The target was a bacterial DUF433 domain-containing protein. Its binding site combined a hydrophobic helical patch with neighbouring loops that offered exposed backbone, an arginine and several acidic side chains.

Target sequence: MLSRISVDPEICHGKPCIKGTRIMVSLILALVEEGLNFEEIMEEYPELTVEDIKAAVRYARLIVENEEVHSLEA

Starting antibody Fv: VH: QVQLVQSGAEVKKPGASVKLSCKASGFTLSRAYISWVRQAPGQGLEWMGEILSLLGYKNYAQKFQGRVTITADTSTSTAYMELSSLRSEDTAVYYCARFPPFQPYGDPPRKSNRGSSWGQGTLVTVSS VL: DIQMTQSPSSLSASVGDKVTITCHASQGIYGGLAWYQQKPGKAPKPLIYAASRLESGVPSRFSGGGSGADYTLTISSLQPEDFATYYCQQLLFNPLTFGQGTKVEIK

The predicted pose of the binder on its target:
């Protein structure tokens, strides 16, 4: 499921990245926020596949699904 | 065409600072990792750091931490590198670069016309 | 830091020769490797990315290979314009690092 995502302190200071790359999940999400479609994102970053972009979106979706009013309780 | 065009040569005294520019065309600067690399005379290539300005992300080699500042101005499509407290060993050609794509895993890579690109280099000479 | 060690440091060859340059990383870099050609007074020219993929416009006599920590650049039939210094670079781990270079000279 998240096998396409890596977290390594020596890659992008431990930020989530597409496995085996230096492409941060947050970068992919920011490109989506700018209105790029998957083809446009892959033109910018040809190392990405559709499955990599989907993995970045899934990573964020799973975080949002588990996010509740927990920050008020922590 | 993707291009990186750098500012001209600089001559500096020890202890001074230098700020180099790198104007990008043919791509959106804010969406790209831009690196700075230097090469002392007769020596190899040394990575100094990078910027991804869309996220405000900067990453410096430890050797230069505290002396280097990498910035970008997206309105002029220009990246900058400032190196302070210059010493004679900082004499080098300084390059800005967008490194090539990297695809170690997964599906077969897409055919891509996105090339990597290097600026022409800027000689900085530090002498007393 | 990942050390990138190229071998040989220099070589002399004739037009038409097959040339192989190796690059050893101090740990596995998962194919995150590029090759560059540099001529005096010029910026490095990208040749190979992702260990084995040719950059656009690079002649097919250039090829890259390897995996893990050990990689090669091969020029199948050396041409006059191929006399230059060649560098490998790892592109995955901070700080990004280059090999020390391999100078290919005319014999």
């Amino acid at each position: 499921m998240l096998s396409r995502i890596s977290v390594d302190p020596e890659i992008c200071h431990g930020k989530p990245c597409i496995k085996g790359t230096r492409i941060m999940v947050s970068l992919i999400l920011a490109l989506v926020e700018e209105g790029l479609n998957f083809e446009e994102i892959m033109e910018e970053y040809p190392e990405l596949t559709v499955e990599d972009i989907k993995a970045a979106v899934r990573y964020a979706r799973l975080i949002v699904e588990n996010e509740e009013v927990h920050s008020l309780e922590a | 065409q993707v291009q990186l065009v750098q500012s001209g040569a600089e001559v500096k005294k020890p202890g001074a600072s230098v700020k180099l520019s790198c104007k990008a065309s043919g791509f959106t600067l804010s969406r790209a990792y831009i690196s700075w690399v230097r090469q002392a005379p007769g020596q190899g290539l040394e990575w100094m750091g990078e910027i991804l300005s869309l996220l405000g992300y900067k990453n410096y080699a430890q050797k230069f931490q505290g002396r280097v500042t990498i910035t970008a101005d997206t309105s002029t499509s220009t990246a900058y590198m400032e190196l302070s407290s210059l010493r004679s060993e900082d004499t080098a050609v300084y390059y800005c670069a967008r490194f090539p794509p990297f695809q170690p895993y997964g599906d077969p890579p897409r055919k891509s016309n996105r090339g990597s690109s290097w600026g022409q280099g800027t000689l900085v000479t530090v002498s007393s | 830091d990942i050390q990138m060690t190229q071998s040989p440091s220099s070589l002399s060859a004739s037009v038409g020769d097959k040339v192989t340059i190796t690059c050893h990383a101090s740990q596995g870099i998962y194919g995150g490797l590029a090759w560059y050609q540099q001529k005096p007074g010029k910026a490095p020219k990208p040749l190979i990315y992702a260990a084995s993929r040719l950059e656009s416009g690079v002649p097919s006599r250039f090829s890259g290979g390897g995996s893990g920590a050990d990689y090669t650049l091969t020029i199948s039939s050396l041409q006059p314009e191929d006399f230059a210094t060649y560098y490998c670079q790892q592109l995955l781990f901070n700080p990004l690092t280059f090999g020390q270079g391999t100078k290919v000279e005319i014999k």

Binder residues carry the prefix VH or VL and are numbered sequentially along each chain; residues without a prefix belong to the target. All structures and changes in binding described here were predicted, and none was measured.

In the starting design, CDR-H1 and CDR-H2 covered the patch around M24, L27 and L31, while VH E50 paired with R22. CDR-H3 lay across G20, T21, P46 and E47, and CDR-L3 met E10 and I11. Each mutant was made from, and compared with, the best design so far, called the parent.

## Mutant 1

VH Q103N/VL F93G yielded a binder predicted to grip the target far less firmly than the parent. VH N103 added hydrogen bonds to D52 and the E47 backbone, but glycine at VL 93 removed the ring that had rested on E10 and I11. The salt bridge from VH R98 to E44 also disappeared. These losses probably outweighed the new bonds.

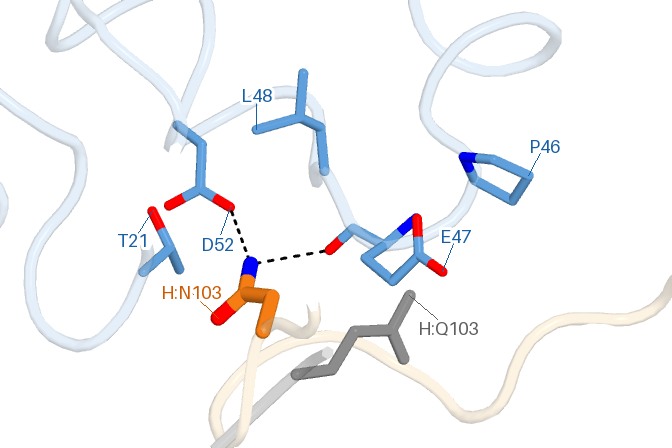
VH Q103N near T21, E47 and D52, with the old side chain in gray, the new one in orange and target residues in blue. Only one of the repeated predictions is pictured each time, with dashes for its possible hydrogen bonds; the description keeps to bonds found in a majority of the models.

## Mutant 2

The VH P101Y/Y105W variant was modelled as a much weaker binder than the parent. VH Y101 exchanged the proline's contact with P46 for R22, I23 and Y45, and VH W105 reached K19 and G20. However, VH Y33 lost M24 and Y45, and VH R98 lost its salt bridge, suggesting that the larger rings displaced useful neighbours.

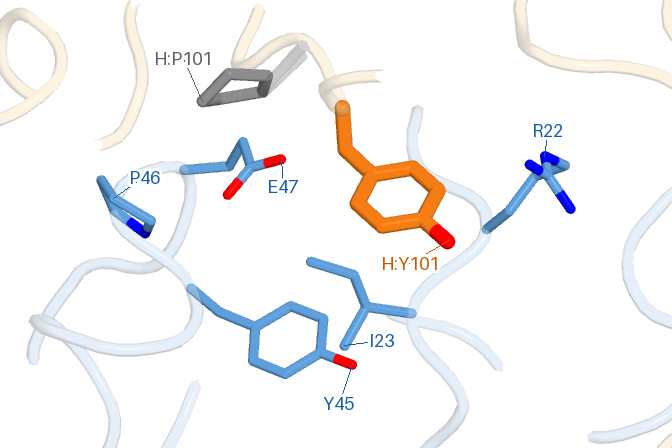
VH P101Y among R22, I23, Y45, P46 and E47.

## Mutant 3

Per the model, VH Y105F/VL L92I probably lowered affinity. Neither ring at VH 105 made steady contact. Leucine at VL 92 had spanned I11, G20 and T21, whereas isoleucine reached only I11. Branching closer to the backbone may have suited this surface less well, despite the similar hydrophobicity.

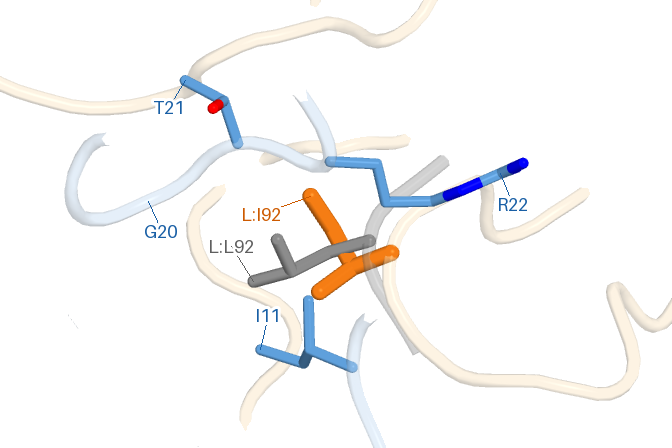
VL L92I beside I11, G20, T21 and R22.

## Mutant 4

VH Q103N/Y105T gave a binder expected to hold the target less firmly than the parent. VH N103 again bonded to D52, while VH T105 only grazed K19. Elsewhere, VH R110 let go of E39 and M42, and VH Y33 of Y45. Even with VL F93 intact, the new hydrogen bond brought no net gain in this pairing.

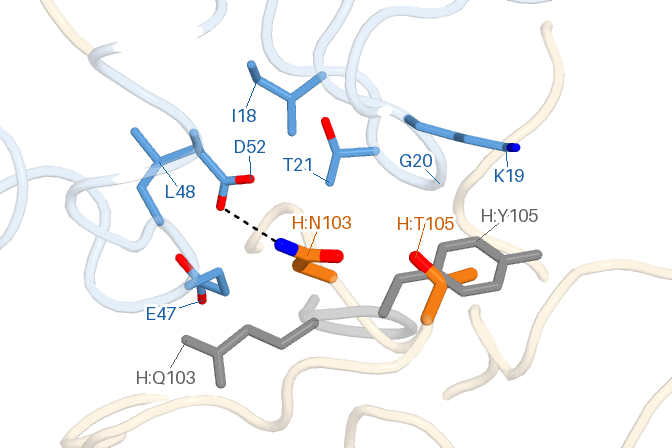
VH Q103N/Y105T with K19, T21, E47 and D52.

## Mutant 5

The VH G106S/R110D variant was a weaker predicted binder than the parent. VH 106 made no steady contact in either form. VH R110 had formed salt bridges with E39 and E43 and leaned on M42, and aspartate kept none of these contacts. A short, negative side chain was plausibly a poor match for this acidic stretch.

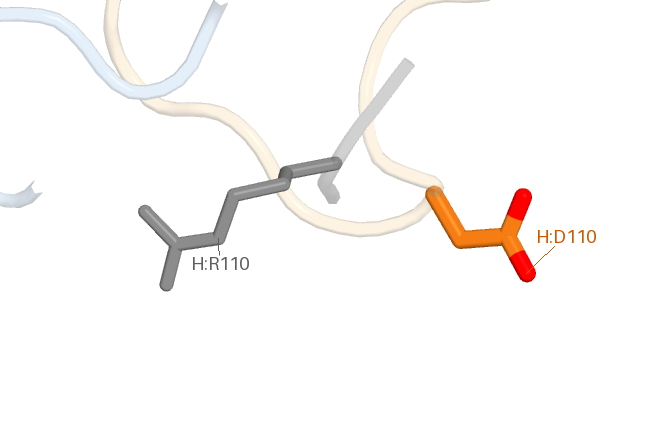
VH R110D, with the old binder laid onto the new pose and no target residue close enough to draw.

## Mutant 6

By the calculation, VH G106A/VL F93D probably reduced affinity sharply. No reliable pose emerged, so the new contacts could not be read. One possible cause was that aspartate removed the aromatic packing on E10 and I11 while bringing negative charge toward D8 and E10.

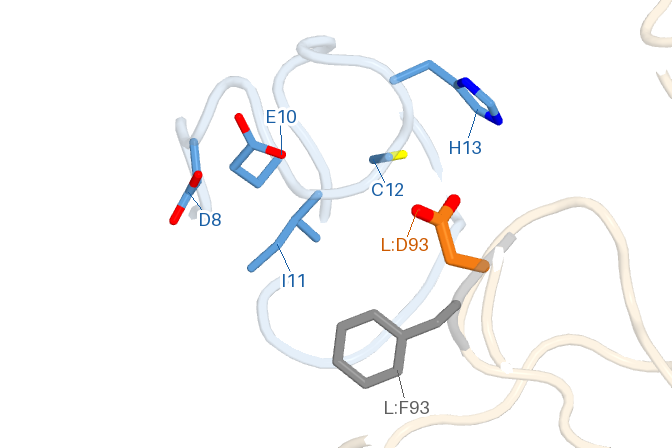
VL F93D with D8, E10, I11 and H13.

## Mutant 7

VH Y33F/Q103R produced a binder predicted to grip more firmly, and it became the parent. VH F33 stayed on M24 and Y45 but gave up L27 and the tyrosine's hydrogen bond to the R22 backbone. VH R103 kept the contact with E47 and added a salt bridge to D52, although it approached the positive R4. The new charge pair was a plausible source of the gain, but neither substitution was tested alone.

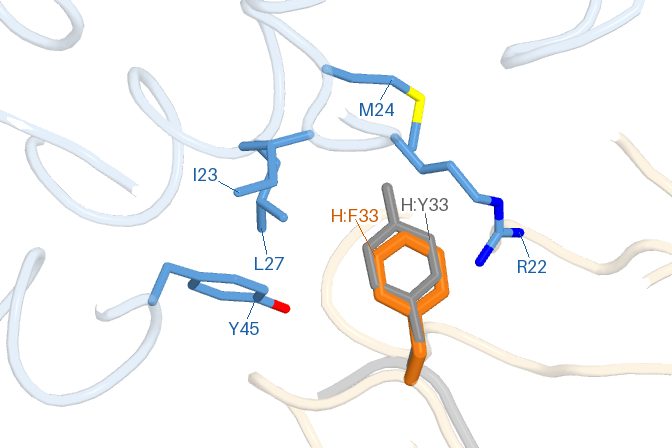
VH Y33F beside R22, M24, L27 and Y45.

## Mutant 8

The VH E50Y/R103D variant was computed to bind far more weakly than the parent, and it could not be placed reliably on the target. The substitutions removed the salt-bridge partners of both R22 and D52. Aspartate at VH 103 may also have been repelled by E47 and D52.

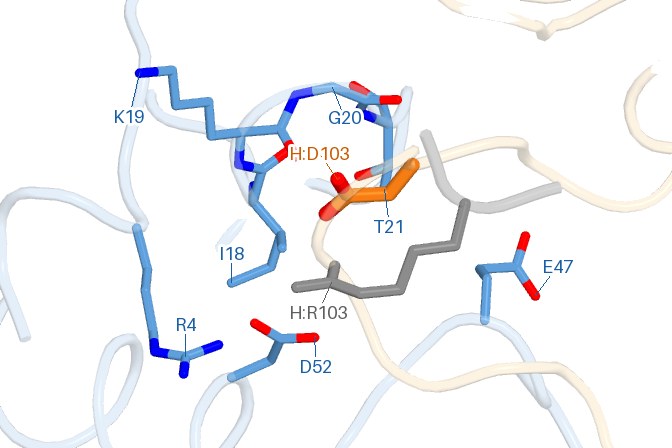
VH R103D, laid onto the earlier design's pose, with R4, E47 and D52.

## Mutant 9

According to the model, VH F33Y/P101K probably caused a large drop in affinity. The restored VH Y33 recovered its original contacts. VH K101 lay against I23, Y45 and E47, but it lost the proline's contact with P46 and put a positive charge near R22. Repulsion there was a likely contributor.

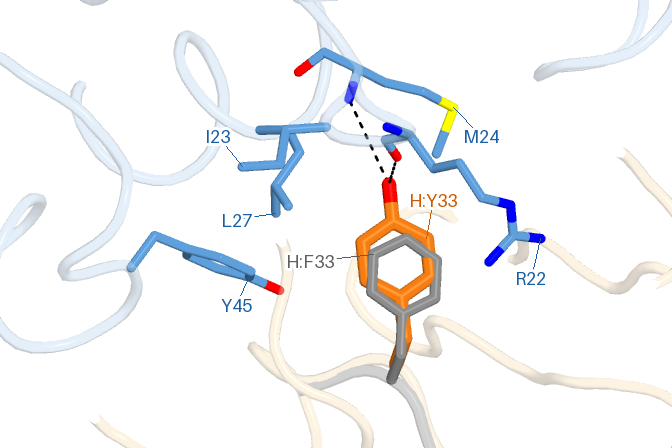
VH F33Y with R22, M24, L27 and Y45.

## Mutant 10

VH S112D/VL F93W yielded a binder with a looser predicted grip than the parent's. VL W93 retained E10 and I11 and extended to D8, whereas VH D112 only brushed P46, where serine had packed. VH P101 also slipped off P46 and E47. An added acid near this acidic segment may have unsettled CDR-H3, so the tryptophan could not be judged separately.

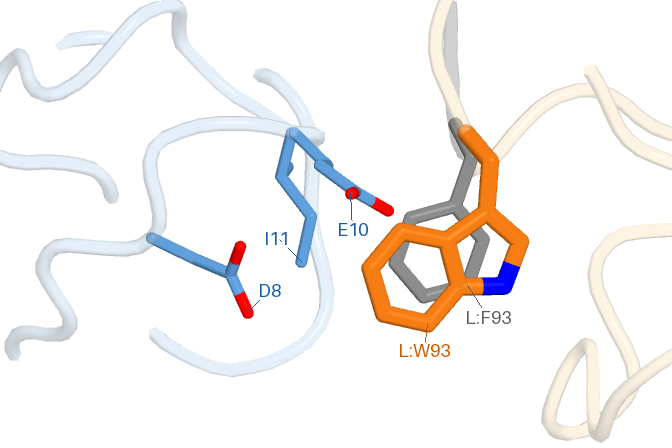
VL F93W against D8, E10 and I11.

## Mutant 11

The VH R31Y/P104L variant was predicted to be a stronger binder and replaced the parent. VH Y31 traded the arginine's salt bridge with E34 for a hydrogen bond and packing, while keeping L31, L36, E44 and the backbone bond to Y45. A ring with a polar tip seemed suited to this mixed surface. VH L104 stayed on G20 and added a backbone hydrogen bond to it, plausibly because leucine has the amide hydrogen that proline lacks. Either substitution could have supplied the gain.

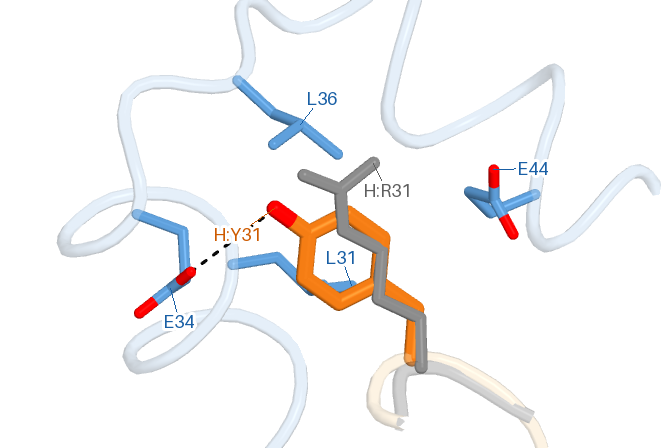
VH R31Y among L31, E34, L36 and E44.

## Mutant 12

Per the model, VH S30R/P101N probably lowered affinity. VH R30 made a salt bridge to E34, where serine had made no lasting contact, and VH N101 kept E47 while exchanging P46 for I23. Meanwhile, VH R98 lost its salt bridge to E44 and VH F102 left R22. The new charge pair apparently did not compensate.

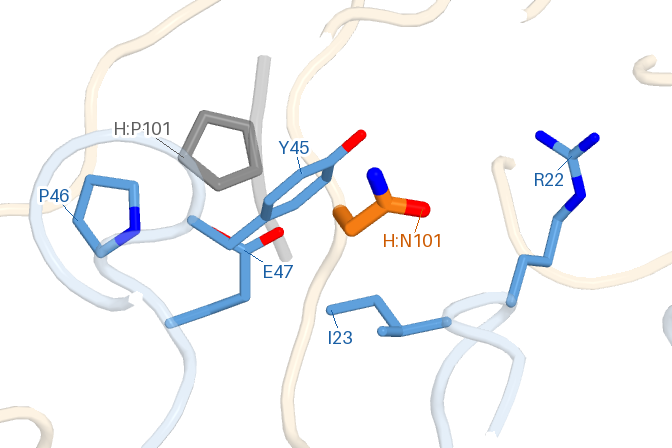
VH P101N with R22, I23, P46 and E47.

## Mutant 13

VH P101N/Y105T gave a binder expected to grip less firmly than the parent. VH N101 again moved from P46 to I23, this time bonding to E47 through its backbone. In this parent VH Y105 rested on K19 and G20, and the smaller threonine held neither. The lost packing may have outweighed new salt bridges from VH K111 to E39 and E43.

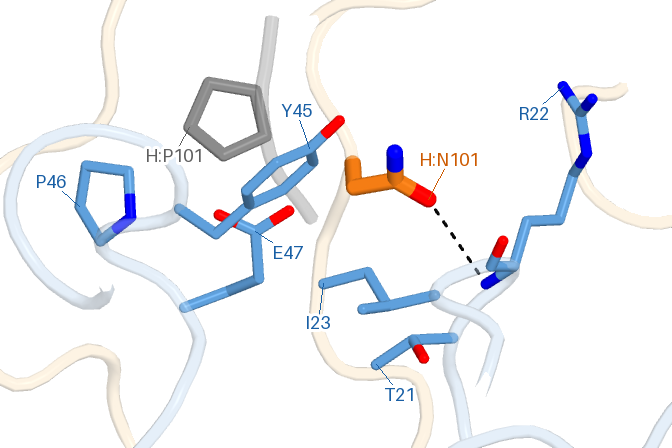
VH P101N near T21, I23, P46 and E47.

## Mutant 14

The VH P101N/S116P variant was modelled as a weaker binder than the parent. VH 116 had no steady contact before or after. VH N101 touched I23 and E47 but not P46, while VH F102 lost R22 and VH R114 lost E44 and P46. Removing one proline and introducing another may have changed how the loop sat.

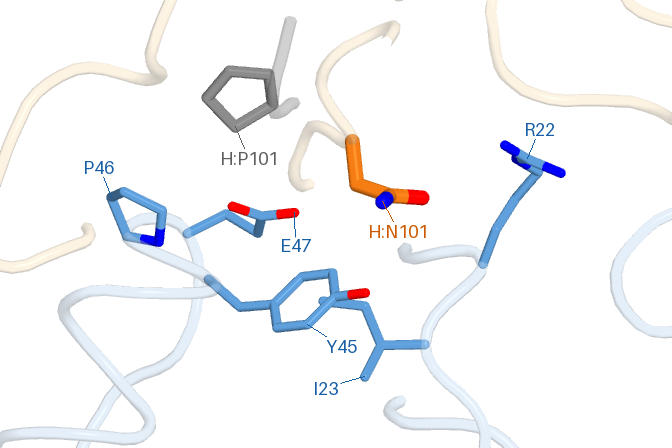
VH P101N beside I23, Y45, P46 and E47.

## Mutant 15

In the prediction, VH P100L/VL F93G probably weakened affinity greatly. VH L100 only skimmed E44, P46 and E47, adding little where proline had made no steady contact, and VH L104 lost its backbone bond to G20. VL G93 again gave up most of the contact with E10 and I11, supporting the inference that this position needed a large side chain.

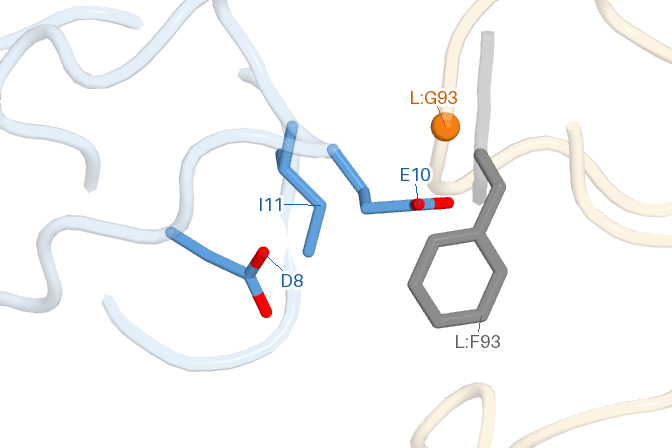
VL F93G with D8, E10 and I11.

## Mutant 16

VH P101N/VL L91S produced a binder computed to hold the target less firmly than the parent. VL 91 made only glancing contact with R22 in either form. VH N101 left P46 for R22 and I23 and bonded to E47, but further along the loop VH F102 lost R22, VH L104 its bond to G20, and VH Y105 its packing on K19. The asparagine's contacts seemed to come at its neighbours' expense.

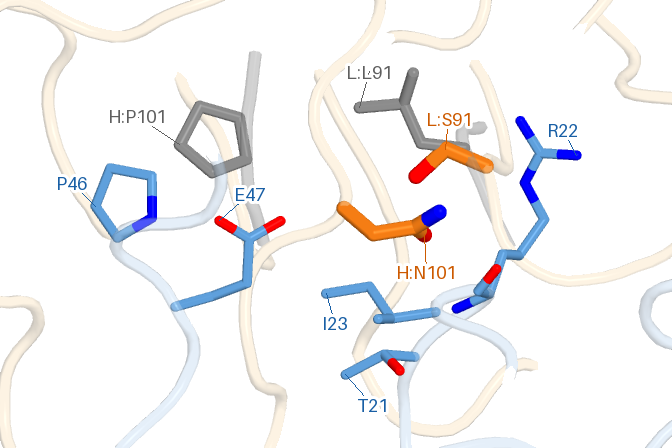
VH P101N/VL L91S with R22, I23, P46 and E47.

## Mutant 17

The VH P101N/F102G variant was a stronger predicted binder than the parent, and both substitutions were kept. Where proline had touched P46 and E47, VH N101 lay against R22, I23 and Y45, hydrogen-bonded to both the backbone and side chain of R22, and bonded to E47 through its own backbone. VH G102 gave up the ring's contact with R22. VH R103 gained bonds to the backbone of K19 and G20 as VH L104 left G20.

Asparagine at VH 101 had fared worse in every pairing that retained VH F102. Glycine may therefore have supplied the room or flexibility for the loop to settle differently, although it was never tested alone.

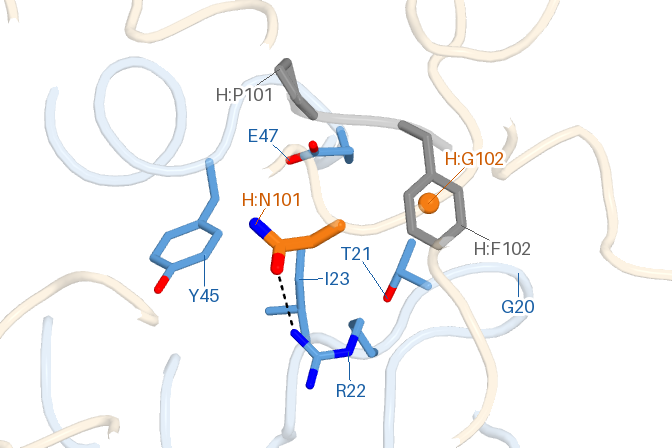
VH P101N/F102G with G20, R22, I23, Y45 and E47, the old binder laid onto the new pose.

## The resulting design

Mutant 17 was the best design overall. It carried VH R31Y/Y33F/P101N/F102G/Q103R/P104L and was predicted to bind far better than the starting design, with a confidently modelled interface.

Final sequence: VH: QVQLVQSGAEVKKPGASVKLSCKASGFTLSYAFISWVRQAPGQGLEWMGEILSLLGYKNYAQKFQGRVTITADTSTSTAYMELSSLRSEDTAVYYCARFPNGRLYGDPPRKSNRGSSWGQGTLVTVSS VL: DIQMTQSPSSLSASVGDKVTITCHASQGIYGGLAWYQQKPGKAPKPLIYAASRLESGVPSRFSGGGSGADYTLTISSLQPEDFATYYCQQLLFNPLTFGQGTKVEIK

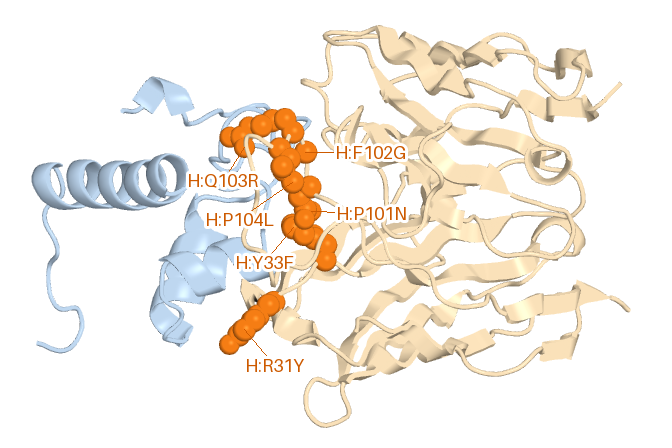
The whole final complex, with the target in pale blue, the binder in pale orange and side chains that differ from the start as orange spheres.

The predictions favored aromatic and aliphatic cover for the hydrophobic patch. VH Y31 lay on L31 and L36 while bonding to E34, VH F33 met M24 and Y45, and VH L52, VH L54, VH L55 and VH Y57 completed the cover. On the loop bearing E10 and I11, the best design retained leucine at VL 92, phenylalanine at VL 93 and the backbone bond from VL N94.

They also favored complementary charges, with VH E50 facing R22, VH R98 facing E44 and VH R103 facing D52. CDR-H3 did best when it hydrogen-bonded to the target backbone at K19, G20 and R22, with asparagine at VH 101 accompanied by glycine at VH 102 and leucine at VH 104 resting on P46 and E47.

Because substitutions came in pairs, individual liabilities remained inferences. The predictions argued against glycine or aspartate at VL 93, tyrosine or lysine at VH 101, asparagine there beside VH F102, and aspartate at the CDR-H3 positions facing the target's acidic residues. Added contacts were generally not enough when established packing or salt bridges were lost, unless the loop found a new fit along the target backbone.